# Reading the interface between a minibinder and a MerR family regulator

The starting design is a 70-residue minibinder that lays two helices against a mostly helical patch of its target, a MerR family transcriptional regulator from the Terrabacteria group. None of these binders was made or assayed; all structures and binding effects are predictions.

Target sequence: MNYTIGQLSEMMNISTYTLRYYEKEGLLPFVKRNSNGIRVFDESDFEFLHVIHCLKKTGMSIKEIRTFIDWTKEGDASIQKRHDMFLERKREVDKQIAELELYRECIEFKCGYYQKALEAGSEDVHRNSDGPESKMPLGNLTKFNNRRNP

Starting binder sequence: PSLAELIEMLEFELEIARFFRRRIARLERKVAREGGPGAPPQSLAKLAELRSDLLDVSAVAGRTIAAILS

Predicted complex (target, then binder):
């Protein structure tokens, strides 16, 4: 099955200017042209683009992604490098997930806090209470204070 | 989308816009060397395409900025 850049854009919900940006940065070396000179893609190109877009959205630079693409051209000689890169990417994504899980815990606590207040008709239900629906554990609060970027 | 997500979207849109501005500037210099309006039609068409892409991403970036400020 062959797709145009416009069809790819609609299917992946990625703008045509983003796809042209990727192409011009050398991230789509597999792009072919039909007899009319129009860019065409097949399913393997679609799957590869999904990987590239995923890597970009999780924080990889264009240069790092291009290095990965150059490694794929080396065949089996670069398998270790490519595996190491994805392991490092996984560590970075796992770090981002862990941070969001901490934020979700704070949000979940407040959801319970206000649900209880709504049932009682007042936040006074939480006054002078140290229960888990009234106070967030100190350990969770200090985790927020100790976490900053990257 | 959250404020953090809007900021990330804007950063990417600006990255793309900067790329197209640099490419347009380089191609404009090439077209000038090739005779300006008399440059090869392929060069003029490529310049028009780059300019269209820059306009599109700039418009999207403007909408993202508006969402951040609302």
């Amino acid at each position: 099955m062959n797709y145009t850049i416009g069809q790819l854009s609609e299917m992946m919900n990625i703008s045509t200017y983003t796809l042209r940006y990727y192409e011009k940065e050398g991230l789509l070396p597999f792009v072919k042209r039909n007899s009319n000179g129009i860019r065409v893609f097949d399913e393997s190109d679609f799957e590869f683009l999904h990987v590239i877009h995923c890597l970009k959205k999780t924080g990889m630079s264009i240069k790092e992604i291009r290095t990965f693409i150059d490694w794929t051209k080396e065949g089996d000689a670069s398998i270790q490098k490519r595996h190491d890169m994805f392991l490092e990417r996984k560590r970075e994504v796992d770090k981002q997930i862990a941070e969001l899980e901490l934020y979700r815990e704070c949000i979940e606590f407040k959801c319970g806090y206000y649900q209880k207040a709504l049932e009682a008709g007042s936040e006074d239900v939480h006054r002078n209470s140290d229960g888990p629906e009234s106070k967030m554990p100190l350990g969770n609060l200090t985790k927020f204070n100790n976490r900053r970027n990257p | 989308p959250s404020l953090a997500e809007l900021i990330e979207m804007l950063e990417f849109e600006l990255e793309i816009a900067r790329f197209f501005r640099r490419r347009i500037a380089r191609l404009e210099r090439k077209v000038a060397r090739e005779g300006g309006p008399g440059a090869p039609p392929q060069s003029l068409a490529k310049l028009a395409e780059l300019r269209s892409d820059l306009l599109d991403v700039s418009a999207v970036a403007g909408r993202t900025i508006a969402a951040i400020l609302s």

The binder's first helix runs past target Thr18, Tyr21, Lys24 and Lys56, while its second lies against target Tyr17 and Arg20. Each mutant is compared with the current lead, initially the starting design.

## The first helix at target Tyr21

Mutant 1 changes binder phenylalanine 20 to tyrosine. Phe20 rests against target Tyr21 and Lys24. What do you predict for target engagement?

Result: Probably no change, so the lead stands. Tyr20 contacts target Tyr17 and hydrogen-bonds to its backbone. Losses may offset this, including binder Glu15's salt bridge to target Lys56.

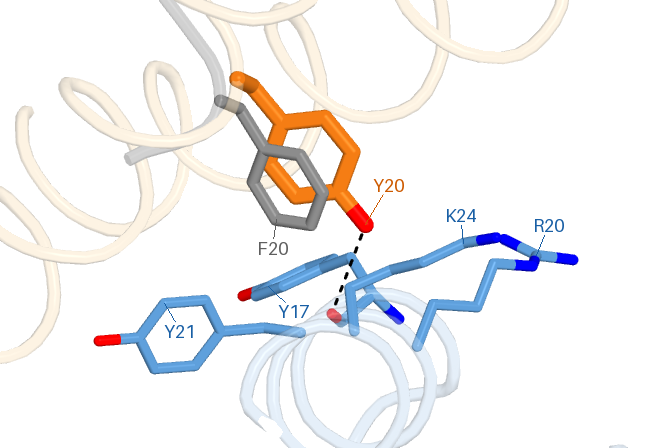
Phenylalanine 20 to tyrosine, with the old side chain gray, the new one orange, and target Tyr17, Arg20, Tyr21 and Lys24 blue. Only one of the repeated predictions is pictured each time, with dashes for its possible hydrogen bonds; the description keeps to bonds found in a majority of the models.

Mutant 2 changes binder phenylalanine 20 to histidine and arginine 23 to aspartate. Phe20 meets target Tyr21 and Lys24, and Arg23 grazes that lysine. Does binding improve or worsen?

Result: It is predicted to worsen, and no reliable bound arrangement emerges. The smaller, more polar histidine may cover this surface poorly, but the two edits are not separated here.

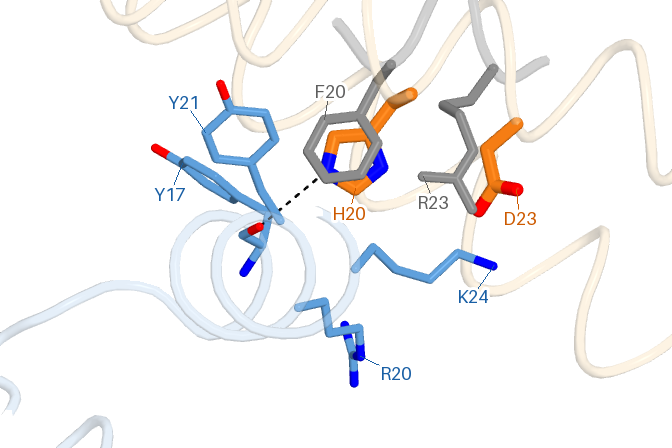
Phenylalanine 20 to histidine and arginine 23 to aspartate, near target Tyr21 and Lys24.

Mutant 3 changes binder phenylalanine 12 to tyrosine and glutamate 15 to isoleucine. Phe12 touches target Thr18, Tyr22 and Lys56; Glu15 hydrogen-bonds to target Tyr21 and pairs with Lys56. True or false: this mutant would outperform the current lead?

Result: False, it is predicted to underperform, and its placement is uncertain. A poorly accommodated hydroxyl or the removal of glutamate's polar contacts could be responsible.

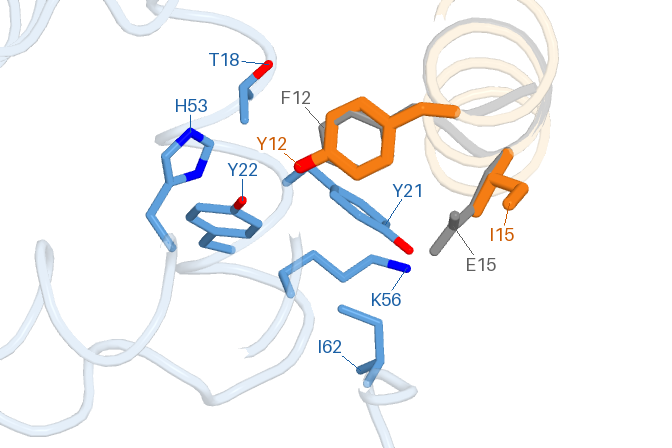
Phenylalanine 12 to tyrosine and glutamate 15 to isoleucine, overlaid on the lead's pose beside target Tyr21, Tyr22 and Lys56.

## The second helix at target Tyr17 and Arg20

Mutant 4 changes binder valine 60 to glutamine. Val60 leans on target Tyr17. Would you expect this to destabilise the complex?

Result: No, the complex is predicted to be greatly stabilised, and this becomes the current lead. Gln60 only brushes target Tyr17. Binder Glu8 gains a salt bridge to target Lys57, while binder Glu15 loses its bridge to target Lys56. A polar residue may suit this edge, though the contacts do not explain so large a gain.

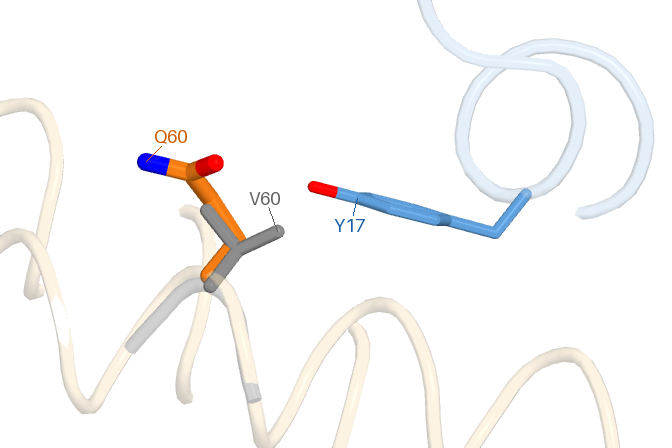
Valine 60 to glutamine, beside target Tyr17.

Mutant 5 changes binder glutamate 49 to arginine. Glu49 forms salt bridges with target Arg20 and Arg39. What is the consequence for engagement?

Result: Much weaker engagement is predicted, with no dependable pose. Reversing the charge probably replaces attraction to both arginines with repulsion.

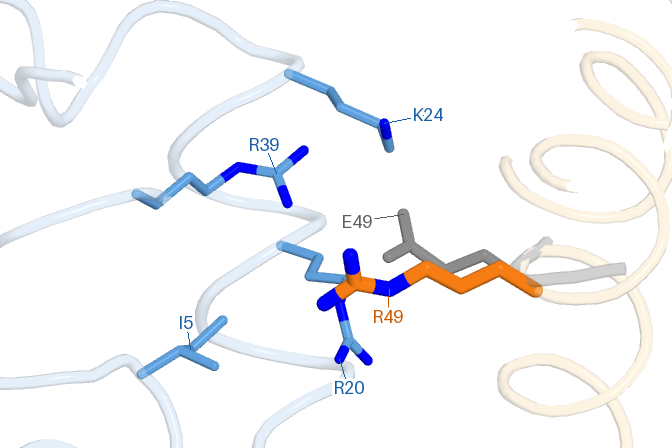
Glutamate 49 to arginine, overlaid on the lead's pose near target Arg20 and Arg39.

## Across the two-helix face

Mutant 6 changes binder glutamate 15 to leucine and leucine 50 to alanine. Glu15 lies against target Tyr21 and hydrogen-bonds to it; Leu50 touches target Lys24. Is binding improved or worsened?

Result: Neither; the prediction looks neutral, and the edits are not kept. Leu15 still meets target Tyr21, while Ala50 has no lasting contact. Binder Arg23 replaces Phe20 against target Lys24, and binder Glu8 loses its salt bridge. Neither original side chain seems essential, although opposing effects could cancel.

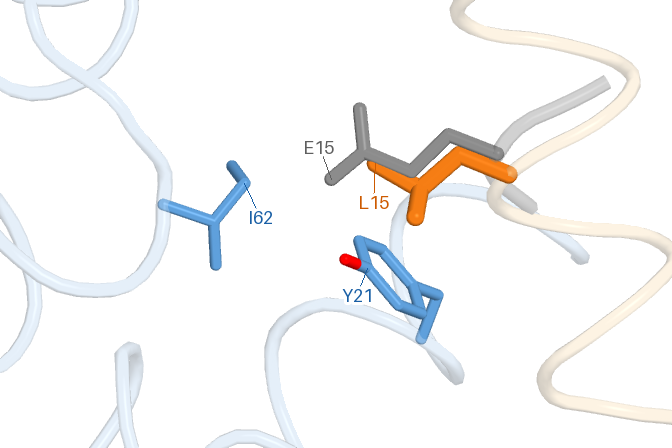
Glutamate 15 to leucine, with target Tyr21 and Ile62.

Mutant 7 changes binder isoleucine 16 to arginine. Ile16 nestles among target Tyr17, Thr18 and Tyr21. True or false: this mutant would bind better than the current lead?

Result: False, it is predicted to fall far behind and cannot be placed with confidence. A long, charged side chain probably fits badly in this largely nonpolar niche.

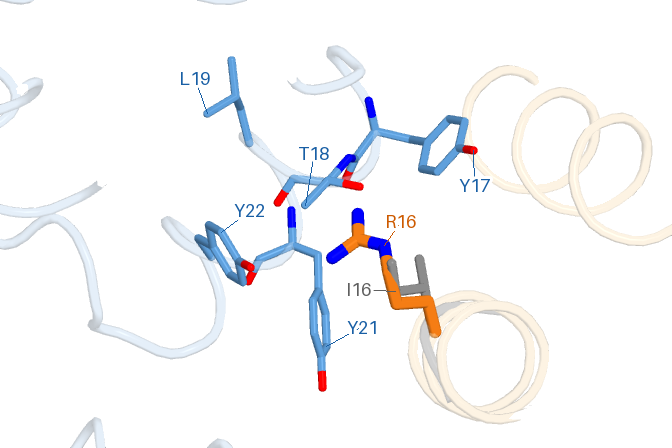
Isoleucine 16 to arginine, overlaid on the lead's pose among target Tyr17, Thr18 and Tyr21.

Mutant 8 changes binder aspartate 53 to tryptophan and valine 57 to tyrosine. Both original residues touch target Tyr17, and Asp53 pairs with target Arg20. Would you expect a less stable complex?

Result: Yes, it is predicted to be far less stable, with no clear bound geometry. Two bulky rings may crowd target Tyr17, and tryptophan cannot supply the salt bridge.

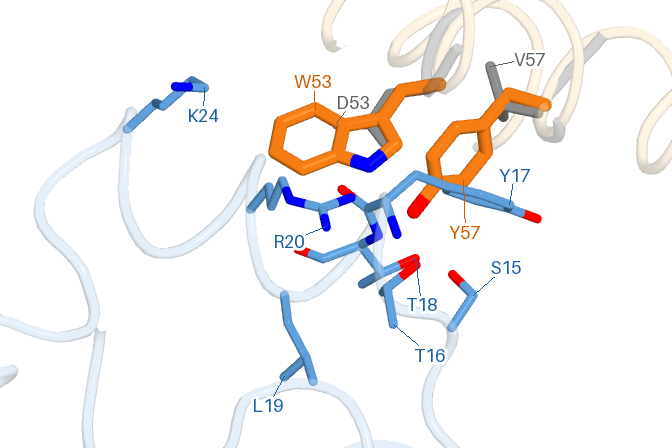
Aspartate 53 to tryptophan and valine 57 to tyrosine, overlaid on the lead's pose at target Tyr17 and Arg20.

Mutant 9 changes binder phenylalanine 12 to serine and aspartate 56 to alanine. Phe12 now contacts target Thr18, Tyr21, Tyr22, Lys56 and Ile62; Asp56 touches target Tyr17. How should engagement respond?

Result: It is expected to weaken sharply. Ser12 makes no steady contact, whereas Ala56 still reaches target Tyr17. Binder Glu15 regains its salt bridge as Glu8 loses its own. The missing ring is the likelier cause, though neither edit is isolated.

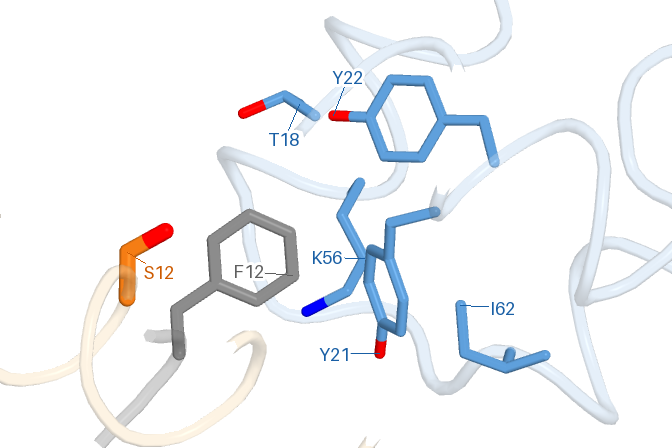
Phenylalanine 12 to serine, with target Thr18, Tyr21, Tyr22, Lys56 and Ile62.

## Near target Lys24 and the binder's outer surface

Mutant 10 changes binder arginine 23 to aspartate and lysine 46 to aspartate. Arg23 sits near target Lys24, also positive; Lys46 has no regular target partner. Does this improve or worsen binding?

Result: It improves predicted binding and becomes the current lead. Asp23 just grazes target Lys24, Asp46 stays out of contact, and binder Phe20 leaves that lysine. Relief of charge repulsion is plausible, with either edit contributing. In hindsight, histidine looks the likelier problem in mutant 2.

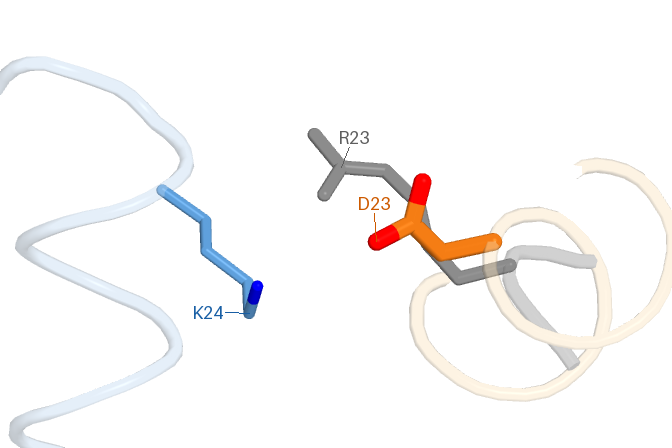
Arginine 23 to aspartate, beside target Lys24.

Mutant 11 changes binder leucine 55 to arginine. Leu55 makes no sustained target contact. True or false: this mutant would beat the current lead?

Result: False, the two are predicted to tie, so the lead stands. Arg55 also finds no partner, which probably explains the tolerance.

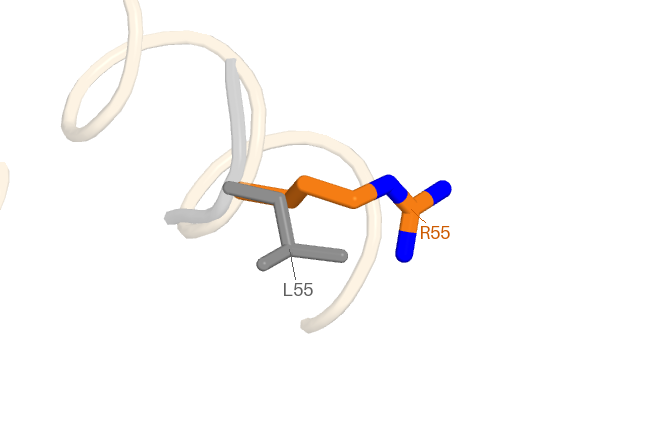
Leucine 55 to arginine, with no target residue near enough to draw.

## Around the target's tyrosines

Mutant 12 changes binder phenylalanine 12 to aspartate and valine 57 to alanine. Phe12 lies against target Thr18, Tyr21, Tyr22 and Lys56, and Val57 against target Tyr17. Would these edits destabilise the complex?

Result: Yes, severe destabilisation is predicted. Asp12 forms a salt bridge with target Lys56, and Ala57 still touches target Tyr17. The charge pair probably cannot replace the ring's packing, though the smaller residue at 57 may also cost something.

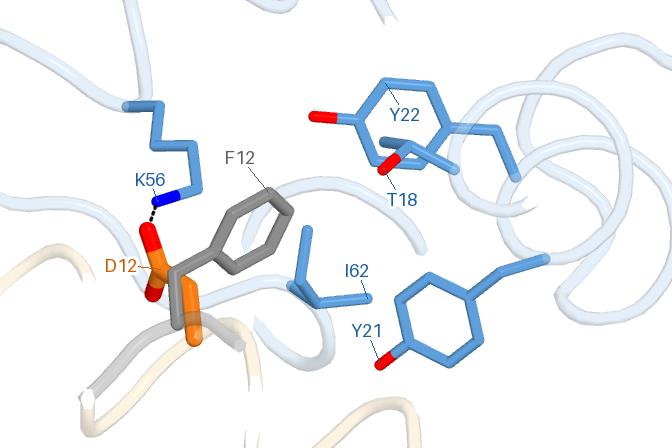
Phenylalanine 12 to aspartate, with target Thr18, Tyr21, Tyr22 and Lys56.

Mutant 13 changes binder aspartate 53 to valine. Asp53 contacts target Tyr17 and forms a salt bridge with target Arg20. What do you predict for engagement?

Result: Far weaker engagement is expected, and no trustworthy pose appears. Valine is similar in size but uncharged, suggesting that the salt bridge matters, consistent with mutant 8.

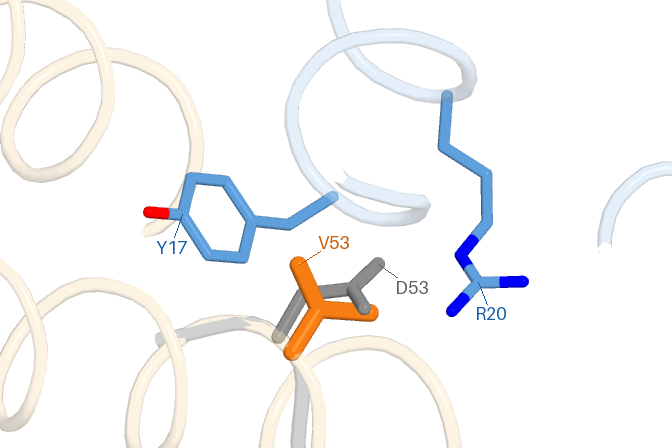
Aspartate 53 to valine, overlaid on the lead's pose at target Tyr17 and Arg20.

## Along the second helix

Mutant 14 changes binder leucine 50 to serine and isoleucine 65 to threonine. Leu50 rests on target Lys24; Ile65 has no steady target contact. Is binding better or worse?

Result: It is predicted to be better, making this the current lead. Ser50 hydrogen-bonds to target Lys24, binder Phe20 gains contact with target Arg20, and Thr65 remains unengaged. The hydroxyl may offer what alanine could not in mutant 6, but Thr65 could share the credit.

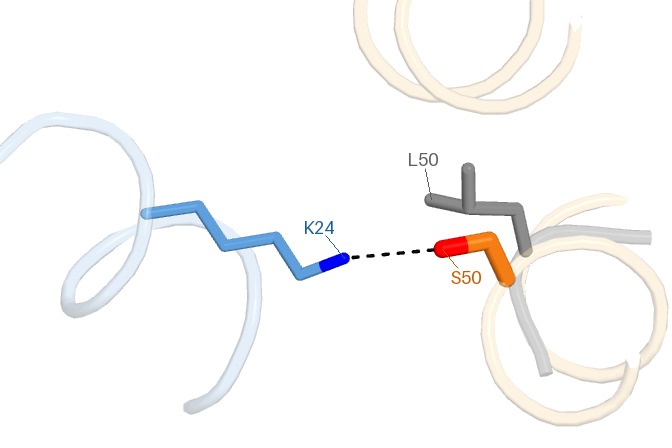
Leucine 50 to serine, beside target Lys24.

Mutant 15 changes binder proline 41 to alanine and glycine 62 to alanine. Neither residue consistently touches the target. True or false: this mutant would outperform the current lead?

Result: False, a tie is predicted, and the edits are dropped. Neither alanine engages the target. Alanine generally favors helices, but that seems to add nothing here.

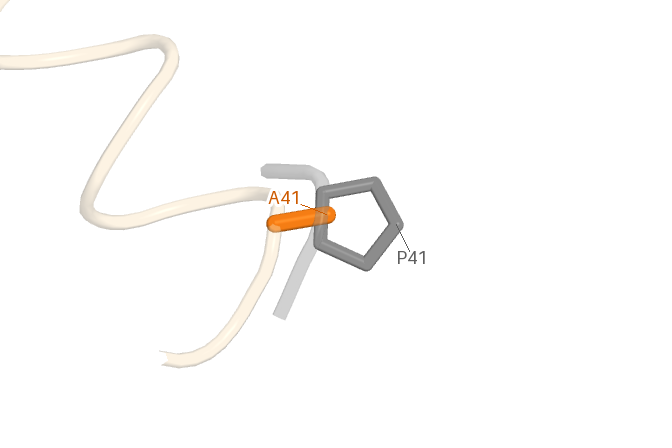
Proline 41 to alanine, with no target residue close enough to show.

## The first helix at target Lys24 and Glu25

Mutant 16 changes binder phenylalanine 19 to serine and aspartate 56 to asparagine. Phe19 covers target Tyr21, Lys24 and Glu25; Asp56 meets target Tyr17. Would you expect destabilisation?

Result: Yes, the modelled complex is destabilised. Ser19 touches target Tyr21 and hydrogen-bonds to target Lys24 and Glu25, while Asn56 stays on target Tyr17. However, target Lys24 loses its salt bridge to binder Asp23 and its hydrogen bond to binder Ser50. The new bonds probably cannot repay these losses and the missing ring, though Asn56 may contribute.

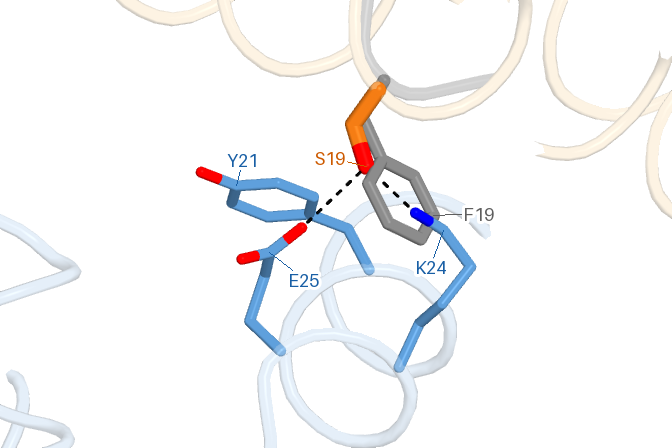
Phenylalanine 19 to serine, with target Tyr21, Lys24 and Glu25.

## The whole interface

The best design is mutant 14, predicted to bind far better than the start. It carries valine 60 to glutamine, arginine 23 to aspartate, lysine 46 to aspartate, leucine 50 to serine and isoleucine 65 to threonine.

Final binder sequence: PSLAELIEMLEFELEIARFFRRDIARLERKVAREGGPGAPPQSLADLAESRSDLLDVSAQAGRTTAAILS

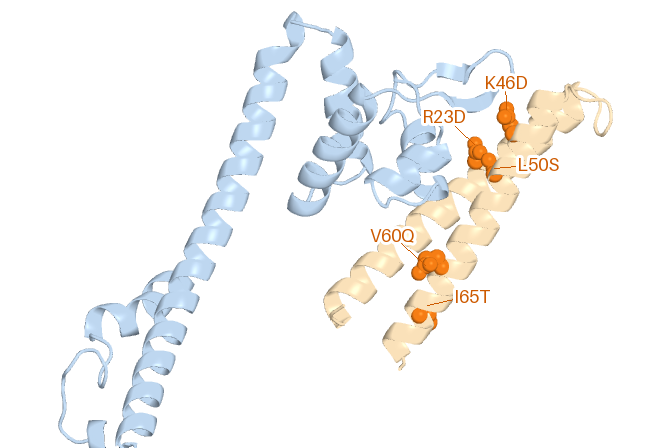
The final complex, with the target pale blue, the binder pale orange, and side chains that differ from the start as orange spheres.

The predictions favor a binder that sets nonpolar Phe12, Ile16 and Phe19 against the target's tyrosine-rich surface, with phenylalanine or tyrosine at position 20. They also favor acidic Glu49 and Asp53 on the binder, facing target Arg20, with Glu49 reaching target Arg39 too. At the edges, they prefer glutamine to valine at binder position 60. Binder Asp23 and Ser50 appear to suit target Lys24, although each arrives with a companion edit. Binder positions 41, 55 and 62 tolerate the substitutions tried.

The predictions argue against replacing the binder's nonpolar contact residues with small polar or charged ones, removing or reversing the charges opposite the target's arginines, and possibly crowding target Tyr17 with bulky rings.